# Fitting an antibody to a plasmid activator protein

The surface this antibody covers is mostly loops, with a few strand residues and a short stretch of helix, and it mixes nonpolar side chains with charged ones. It belongs to the plasmid replication, integration and excision activator from Actinomycetes.

Target sequence: MAIQKGHRFPMEHADAFPRGLMLLGPIGPDMEFERPNVQKADPATGLRQWAGAVSDPDEPKAKRASFVVTFLAEVQPVPSTPELVAGSGIRMIELEGLTAEPRRMGQGEYTYVGYVYRATGIRGDVNSPAPVSKSSSAPRGETVKAGA

Starting antibody Fv: VH: DVQLQESGPSLVKPSQTLSLTCSVTGDSITDNIWSWIRKFPGNRLEYMGFVSLDGRLSYNPSLKSRISITRDTSKNQYYLDLNSVTTEDTATYYCANFFGDYWGQGTLVTVSA VL: DIVLTQSPATLSVTPGNSVSLSCRASQSVSSPLHWYQQKSHESPRLLIKYASILLSGIPSRFSGSGSGTDFTLSINSVETEDFGMYFCQQLGKLPLTFGGGTKLEIK

The predicted pose of the binder on its target:
Amino acid sequence: MAIQKGHRFPMEHADAFPRGLMLLGPIGPDMEFERPNVQKADPATGLRQWAGAVSDPDEPKAKRASFVVTFLAEVQPVPSTPELVAGSGIRMIELEGLTAEPRRMGQGEYTYVGYVYRATGIRGDVNSPAPVSKSSSAPRGETVKAGA
Amino acid sequence: DVQLQESGPSLVKPSQTLSLTCSVTGDSITDNIWSWIRKFPGNRLEYMGFVSLDGRLSYNPSLKSRISITRDTSKNQYYLDLNSVTTEDTATYYCANFFGDYWGQGTLVTVSA
Amino acid sequence: DIVLTQSPATLSVTPGNSVSLSCRASQSVSSPLHWYQQKSHESPRLLIKYASILLSGIPSRFSGSGSGTDFTLSINSVETEDFGMYFCQQLGKLPLTFGGGTKLEIK
């Protein structure tokens, strides 16, 4: 069966953002336009939607360097990384559960394929369990055998 | 297409407040960090301050008691107020995003009696 | 404050020759050092971000290098359109600062 429109392609963060990704401020609830006190829910997963403005330092085209990532989570993602410049709100982040959805962008005769980025969280989120390092003998989510 | 445009008076008297507006089109003001920068005669650039996405402010300490940056998200604008100006505040004033990708055209403000 | 010292203050060059512009920081700046070009009566134009990343639309004859305290903007085969002021800016530590500039002029 061919890939259908709206498919969300899983991606590794390092493949999408090889020089990292900067979160520009707090991740806030993504509200419905027509009902501004109702937070959007993702129709595919049922999870609440959150929005984070980000910047890709590797992107040479200014218009494409800054965009919004949609987070699919029941609780607000809260990064634990320090601010790069005090007072700026800018933090380097690593996305978890990253997907890219190809989407036609632009207007009129000048359209192009862009991507809608979604994530389920941020590595080292204040509410997330500690991740298992890839250099360990166990992948993430496996129980590590205790010594003895 | 993101565009920034400064507006405000070109002449301000000493001791008054210099007030400028930056109008942003082609993007939401809440999706970037916005700044004010000025260029003095003699080609010296000074970073005046910025406002973060969630409204936090950072001011150059040399201006801290005189500068105010505010924004109006409903108008997609942000503002500079510089109190108690002197002739040394004569400069071209620019609005720009924090990363320097987008700049306004600049507005010359002369402080003269 | 991090002081950015640009040298030389003025650089005269015959078109076709290559040049290097220096920006030296008084303290280490990791990578958030940007280079701007400003021509008469124009706004600054970002050329290079994060020391070495060339912006779209900037000619490939421009390149940036360096880290820590010593940064260089290189222009291979200068063209007449390249004359003007060049500024570096650090975004690593408050207050954010610019260098004093290098004027690139025709010899």

All structures and outcomes here come from computation, and none from experiment. The prefixes H: and L: mark the antibody's heavy and light chains, while unprefixed residues belong to the target. Numbering is sequential along each chain. Each round makes two swaps in the current lead, the best design so far, and is judged against it.

## Round 1

H:Asp54 in CDR-H2 rests against Pro26, and L:Gly92 in CDR-L3 grazes Leu84 and Val85. What happens with H:D54R and L:G92A?

Prediction: Predicted affinity decreases sharply, and no reliable binding arrangement emerges. Either the charge reversal or the loss of glycine's flexibility could be responsible. The starting design remains the current lead.

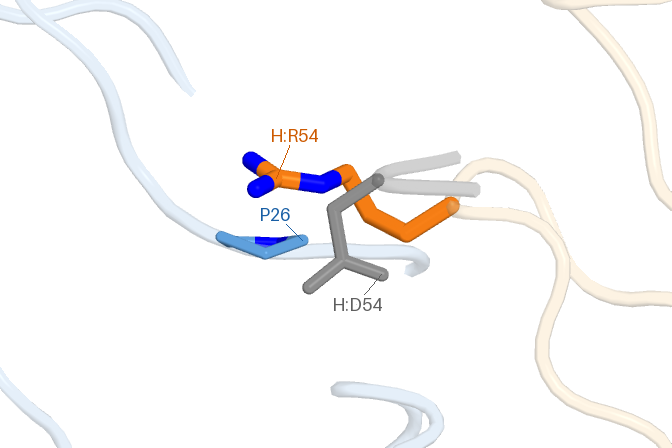
H:D54R beside Pro26, with the old side chain gray, the new one orange and the target blue. Dashes in these pictures mark polar contacts in a single prediction; the description keeps to bonds found in a majority of the models.

## Round 2

H:Tyr102 in CDR-H3 touches Ala62 and hydrogen-bonds to the Lys63 backbone. L:Ser56 in CDR-L2 touches Lys61 and shares a backbone-to-backbone hydrogen bond with Pro60. How do H:Y102I and L:S56M fare?

Prediction: The variant is a poorer predicted binder. L:Met56 keeps the backbone bond, but H:Ile102 makes no lasting contact. Losing tyrosine's hold on the helix is a plausible cause.

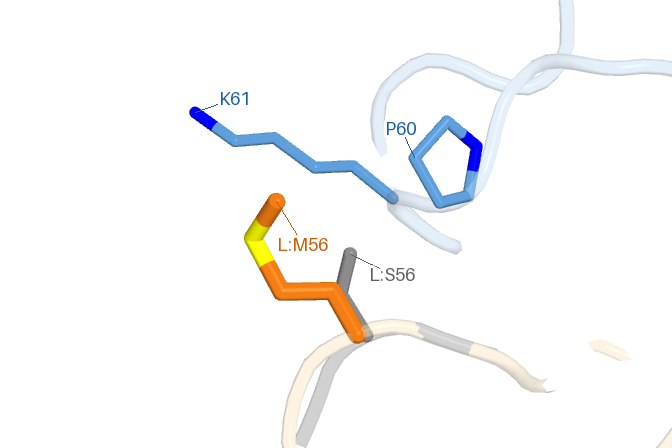
L:S56M with target residues Pro60 and Lys61.

## Round 3

H:Ile33 in CDR-H1 lies against Ile90, and H:Ser52 in CDR-H2 against Ser88. What follows from H:I33V and H:S52R?

Prediction: Predicted affinity is much lower. H:Val33 loses Ile90 and only brushes Leu24. H:Arg52 meets Ser88 and Gly89 and forms a salt bridge with Glu83, but H:Arg56 loses its own bridge to that residue. The design seems to trade one ion pair for another while giving up nonpolar packing.

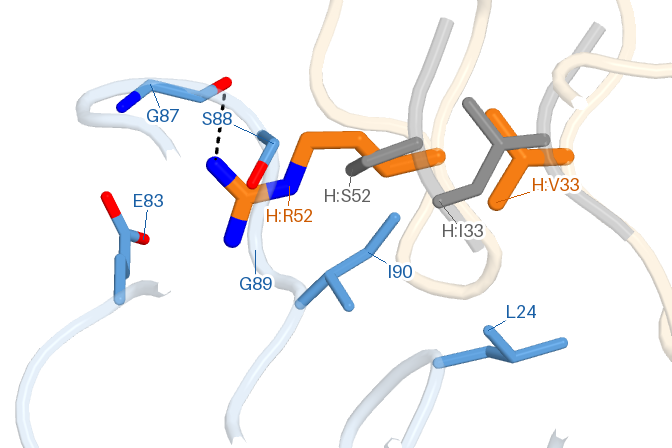
H:S52R and H:I33V among Leu24, Glu83, Ser88, Gly89 and Ile90.

## Round 4

H:Arg56 in CDR-H2 pairs with Glu83 and touches Gly87, while L:Tyr50 in CDR-L2 leans on Pro57. What should we expect of H:R56S with L:Y50I?

Prediction: This is a far poorer predicted binder, with no dependable placement on the target. Serine cannot form the salt bridge and isoleucine offers proline no aromatic face, so both swaps may contribute.

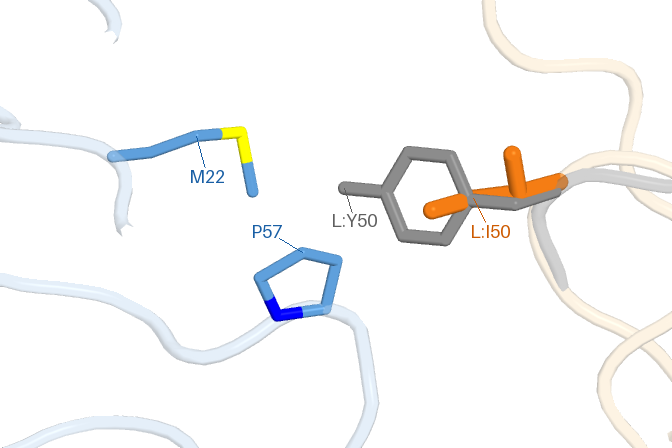
L:Y50I laid onto the current lead's pose, near Met22 and Pro57.

## Round 5

Consider again H:Ser52 against Ser88, and H:Arg56 paired with Glu83. Where do H:S52A and H:R56Y take the design?

Prediction: Predicted affinity decreases steeply, and the modelled complex is too uncertain to show contacts. Removing the positive charge that faces Glu83 is a suspect shared with the previous round.

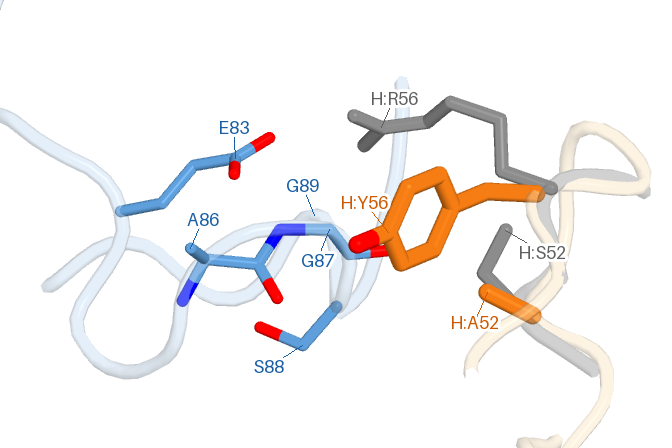
H:R56Y and H:S52A laid onto the current lead's pose, near Glu83, Gly87 and Ser88.

## Round 6

In CDR-L2, L:Ile53 contacts Arg19 and L:Leu55 skims Pro60. What is the effect of L:I53L with L:L55E?

Prediction: A large decrease in predicted affinity follows, and the antibody finds no convincing position. Glutamate may be costly to shield from water here, or leucine's different branching may fit Arg19 less well.

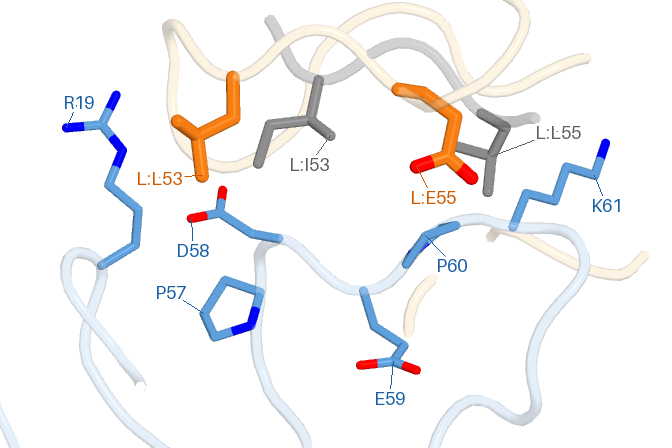
L:I53L and L:L55E with Arg19 and the stretch from Pro57 to Lys61.

## Round 7

H:Leu53 in CDR-H2 sits against Leu24 and Gly25, while L:Leu54 in CDR-L2 just reaches Pro60. What if both become aromatic, through H:L53F and L:L54F?

Prediction: Predicted affinity is far lower. There is no trustworthy structure to explain why, though a rigid ring may need more room than one of these sites allows.

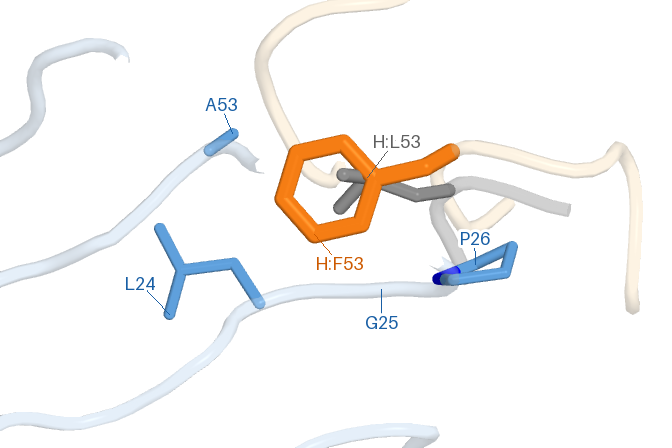
H:L53F near Leu24, Gly25, Pro26 and Ala53.

## Round 8

H:Asp101 in CDR-H3 contacts Ala62, and L:Tyr50 contacts Pro57. How does the balance shift with H:D101G and L:Y50W?

Prediction: Predicted affinity decreases. The broad ring of L:Trp50 covers Met22, Pro57 and Leu84, but H:Gly101 hardly reaches Ala62. A looser CDR-H3 may outweigh the added packing.

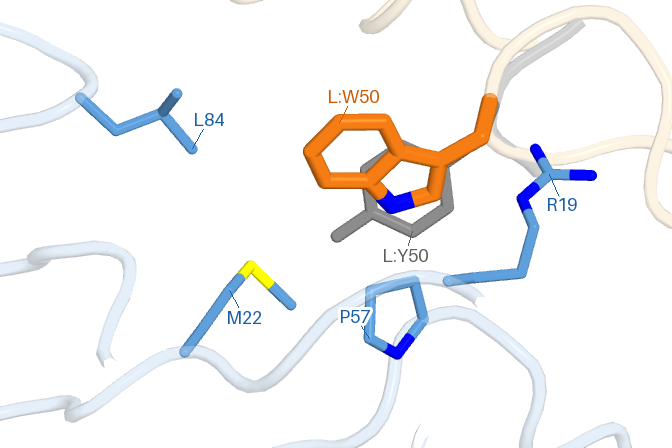
L:Y50W among Arg19, Met22, Pro57 and Leu84.

## Round 9

H:Asp31 in CDR-H1 only brushes Leu24, as L:Leu55 does Pro60. What comes of H:D31R and L:L55M?

Prediction: Predicted affinity increases, and both swaps enter the current lead. H:Arg31 lightly touches Leu24 and Val68, and L:Met55 grazes Pro60 and Ala62. Elsewhere, H:Phe98 gains Val85 and L:Ser56 settles against Pro60. The benefit may be indirect, since the swapped residues' own contacts explain little.

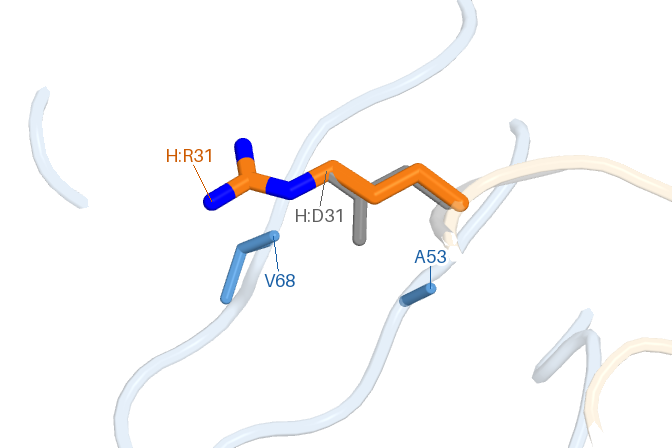
H:D31R with target residues Ala53 and Val68.

## Round 10

H:Arg56 still holds Glu83 and Gly87, while L:Ser56 bonds to Pro60 and touches Lys61. What do H:R56Y and L:S56E do together?

Prediction: They give a poorer predicted binder. L:Glu56 keeps the backbone bond and adds a salt bridge with Lys61, but H:Tyr56 loses Glu83 and merely skims Gly87. The new ion pair apparently does not repay the loss of the old one.

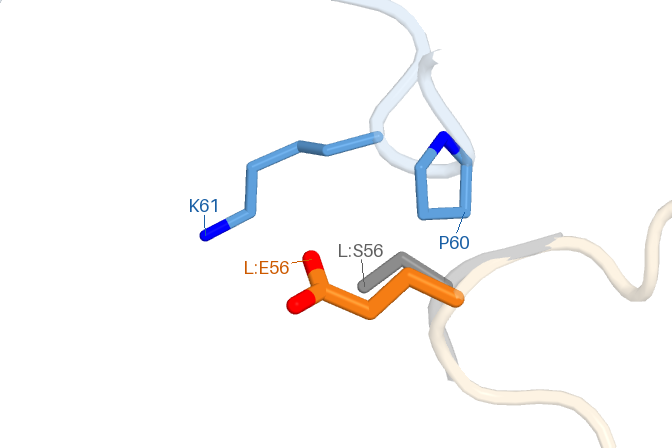
L:S56E beside Pro60 and Lys61.

## Round 11

L:Ile53 lies along Arg19, and L:Met55 lightly meets Pro60 and Ala62. How does the design respond to L:I53T and L:M55E?

Prediction: Predicted affinity is much lower, and the binding arrangement is unresolved. As in round 6, the loss of L:Ile53 comes with the arrival of L:Glu55, so their effects cannot be separated.

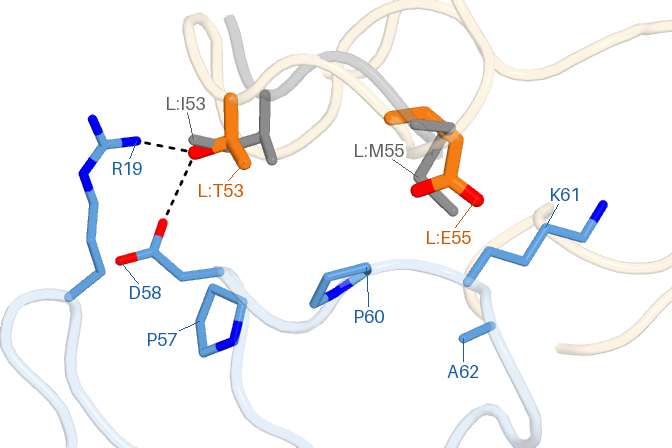
L:I53T and L:M55E near Arg19, Pro57, Asp58, Pro60 and Ala62.

## Round 12

L:Ser56 sits against Pro60 and Lys61, and L:Leu91 in CDR-L3 grazes Val85. What about L:S56I with L:L91M?

Prediction: Predicted affinity is lower. Both new residues keep the contacts of the old ones, including the backbone bond to Pro60, so the contacts leave this result unexplained.

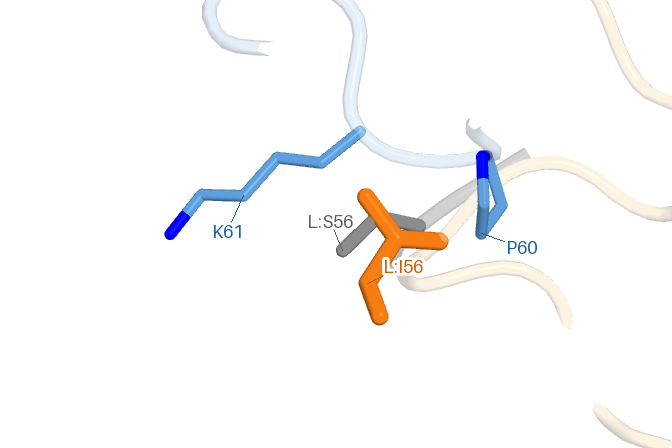
L:S56I next to Pro60 and Lys61.

## Round 13

L:Tyr50 rests on Pro57, and L:Ser56 on Pro60 and Lys61. What happens when both grow, through L:Y50W and L:S56Y?

Prediction: Predicted affinity is essentially unchanged, and the current lead stays. L:Trp50 adds Met22 and L:Tyr56 keeps serine's contacts, while H:Phe99 loses Ser55. Gains and losses may cancel.

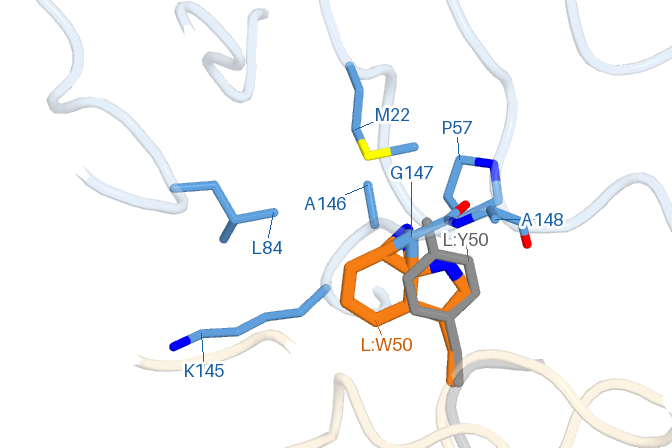
L:Y50W with Met22, Pro57, Leu84 and the target's C-terminal residues.

## Round 14

H:Ile33 touches Ile90, and H:Asp101 touches Ala62. What do the conservative swaps H:I33L and H:D101E bring?

Prediction: The variant is a better predicted binder and becomes the current lead. H:Leu33 keeps Ile90 and also reaches Leu24 and Ser88, while H:Glu101 stays on Ala62 and H:Phe99 loses Ser55. Leucine branches farther from the backbone, which may help it span two nonpolar target residues, although neither swap is tested alone.

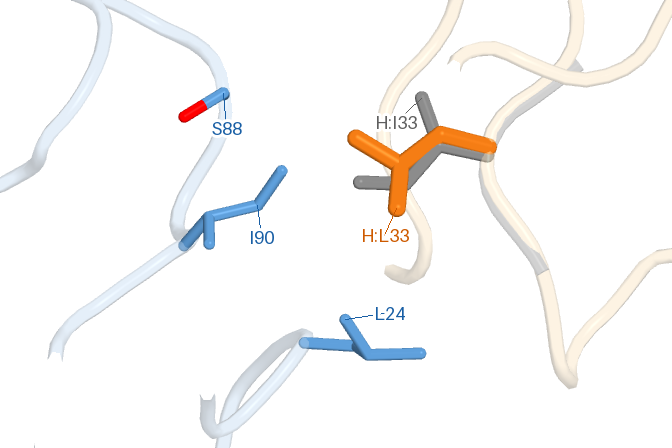
H:I33L among Leu24, Ser88 and Ile90.

## Round 15

H:Arg56 pairs with Glu83, and H:Glu101 lies against Ala62. How does H:R56Y fare alongside the reversal H:E101D?

Prediction: Predicted affinity decreases greatly. H:Tyr56 rests on Gly87 without a salt bridge, and H:Asp101 still meets Ala62. Every variant lacking H:Arg56 has lost ground, which points to the Glu83 bridge, though the reversal may add to the cost.

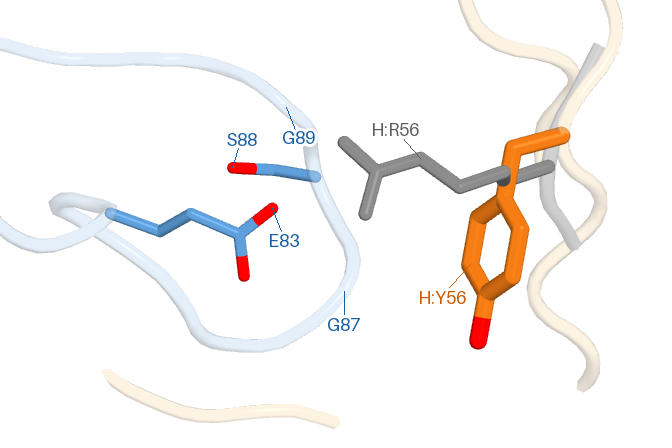
H:R56Y near Glu83, Gly87, Ser88 and Gly89.

## Round 16

The framework residue L:Lys49 hydrogen-bonds to the Glu59 backbone, and L:Leu54 brushes Pro60. What results from L:K49E and L:L54V?

Prediction: This is a much poorer predicted binder, with no reliable fit to the target. Glutamate cannot donate lysine's hydrogen bond and may be repelled by Asp56, Asp58 and Glu59. A cost from the valine is also possible.

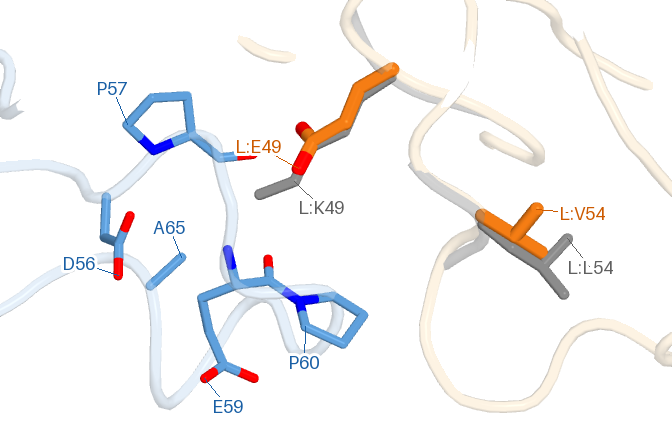
L:K49E and L:L54V laid onto the current lead's pose, near Asp56, Glu59 and Pro60.

## Round 17

H:Leu53 contacts Leu24 and Gly25, while L:Pro32 in CDR-L1 has no consistent contact with the target. What do you expect from H:L53V and L:P32L?

Prediction: Predicted affinity is higher, and both swaps join the current lead. H:Val53 keeps both contacts, and L:Leu32 reaches Leu84. L:Tyr50 gains Met22 and L:Leu94 gains Gly87, while H:Leu33 releases Ser88. New leucine-to-leucine packing is a plausible benefit, but the credit belongs to the pair of swaps.

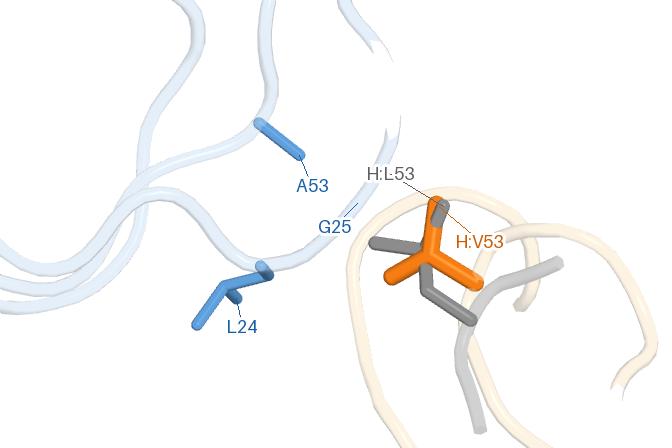
H:L53V beside Leu24, Gly25 and Ala53.

## The resulting design

The best design is the one from round 17, a far better predicted binder than the start, with a confidently modelled interface. It carries H:D31R, H:I33L, H:L53V, H:D101E, L:P32L and L:L55M.

Final sequence: VH: DVQLQESGPSLVKPSQTLSLTCSVTGDSITRNLWSWIRKFPGNRLEYMGFVSVDGRLSYNPSLKSRISITRDTSKNQYYLDLNSVTTEDTATYYCANFFGEYWGQGTLVTVSA VL: DIVLTQSPATLSVTPGNSVSLSCRASQSVSSLLHWYQQKSHESPRLLIKYASILMSGIPSRFSGSGSGTDFTLSINSVETEDFGMYFCQQLGKLPLTFGGGTKLEIK

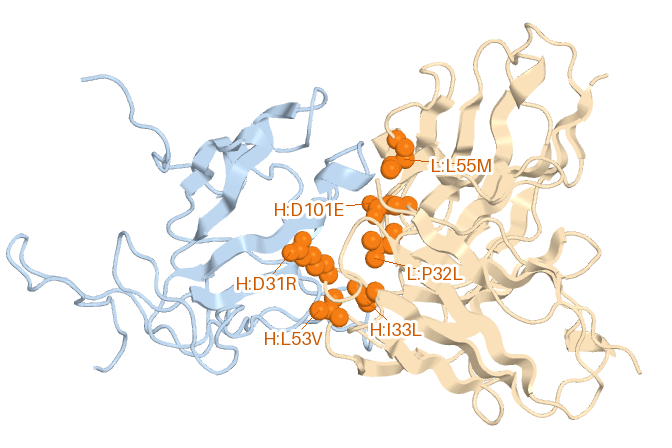
The whole final complex, with the target pale blue, the binder pale orange and the side chains that differ from the start as orange spheres.

## What does this target want from a binder?

The predictions favor well-fitted nonpolar side chains over Met22, Leu24, Leu84, Val85 and Ile90. H:Phe98, H:Phe99 and L:Tyr50 supply aromatic surface, while H:Leu33, H:Val53, L:Leu32 and L:Leu94 supply aliphatic packing. H:Arg31 extends the coverage to Val68.

Around that packing, they favor keeping particular polar partners: positive H:Arg56 for Glu83, L:Lys49 for the Glu59 backbone, and H:Tyr102 for the backbone of Ala62 and Lys63, with H:Glu101 alongside. The backbone bond from L:Ser56 to Pro60 survives every replacement tried, yet no variant with a larger residue there improves predicted affinity.

Because all swaps come in pairs, the warnings are inferences. The predictions argue against removing H:Arg56 or giving it a rival at H:52, placing glutamate at L:49 or L:55, and replacing L:Ile53. They also disfavor valine at H:33, glycine at H:101, and bulkier residues at H:53 or H:54. A new contact appears most useful when the established salt bridge and hydrogen bonds stay in place.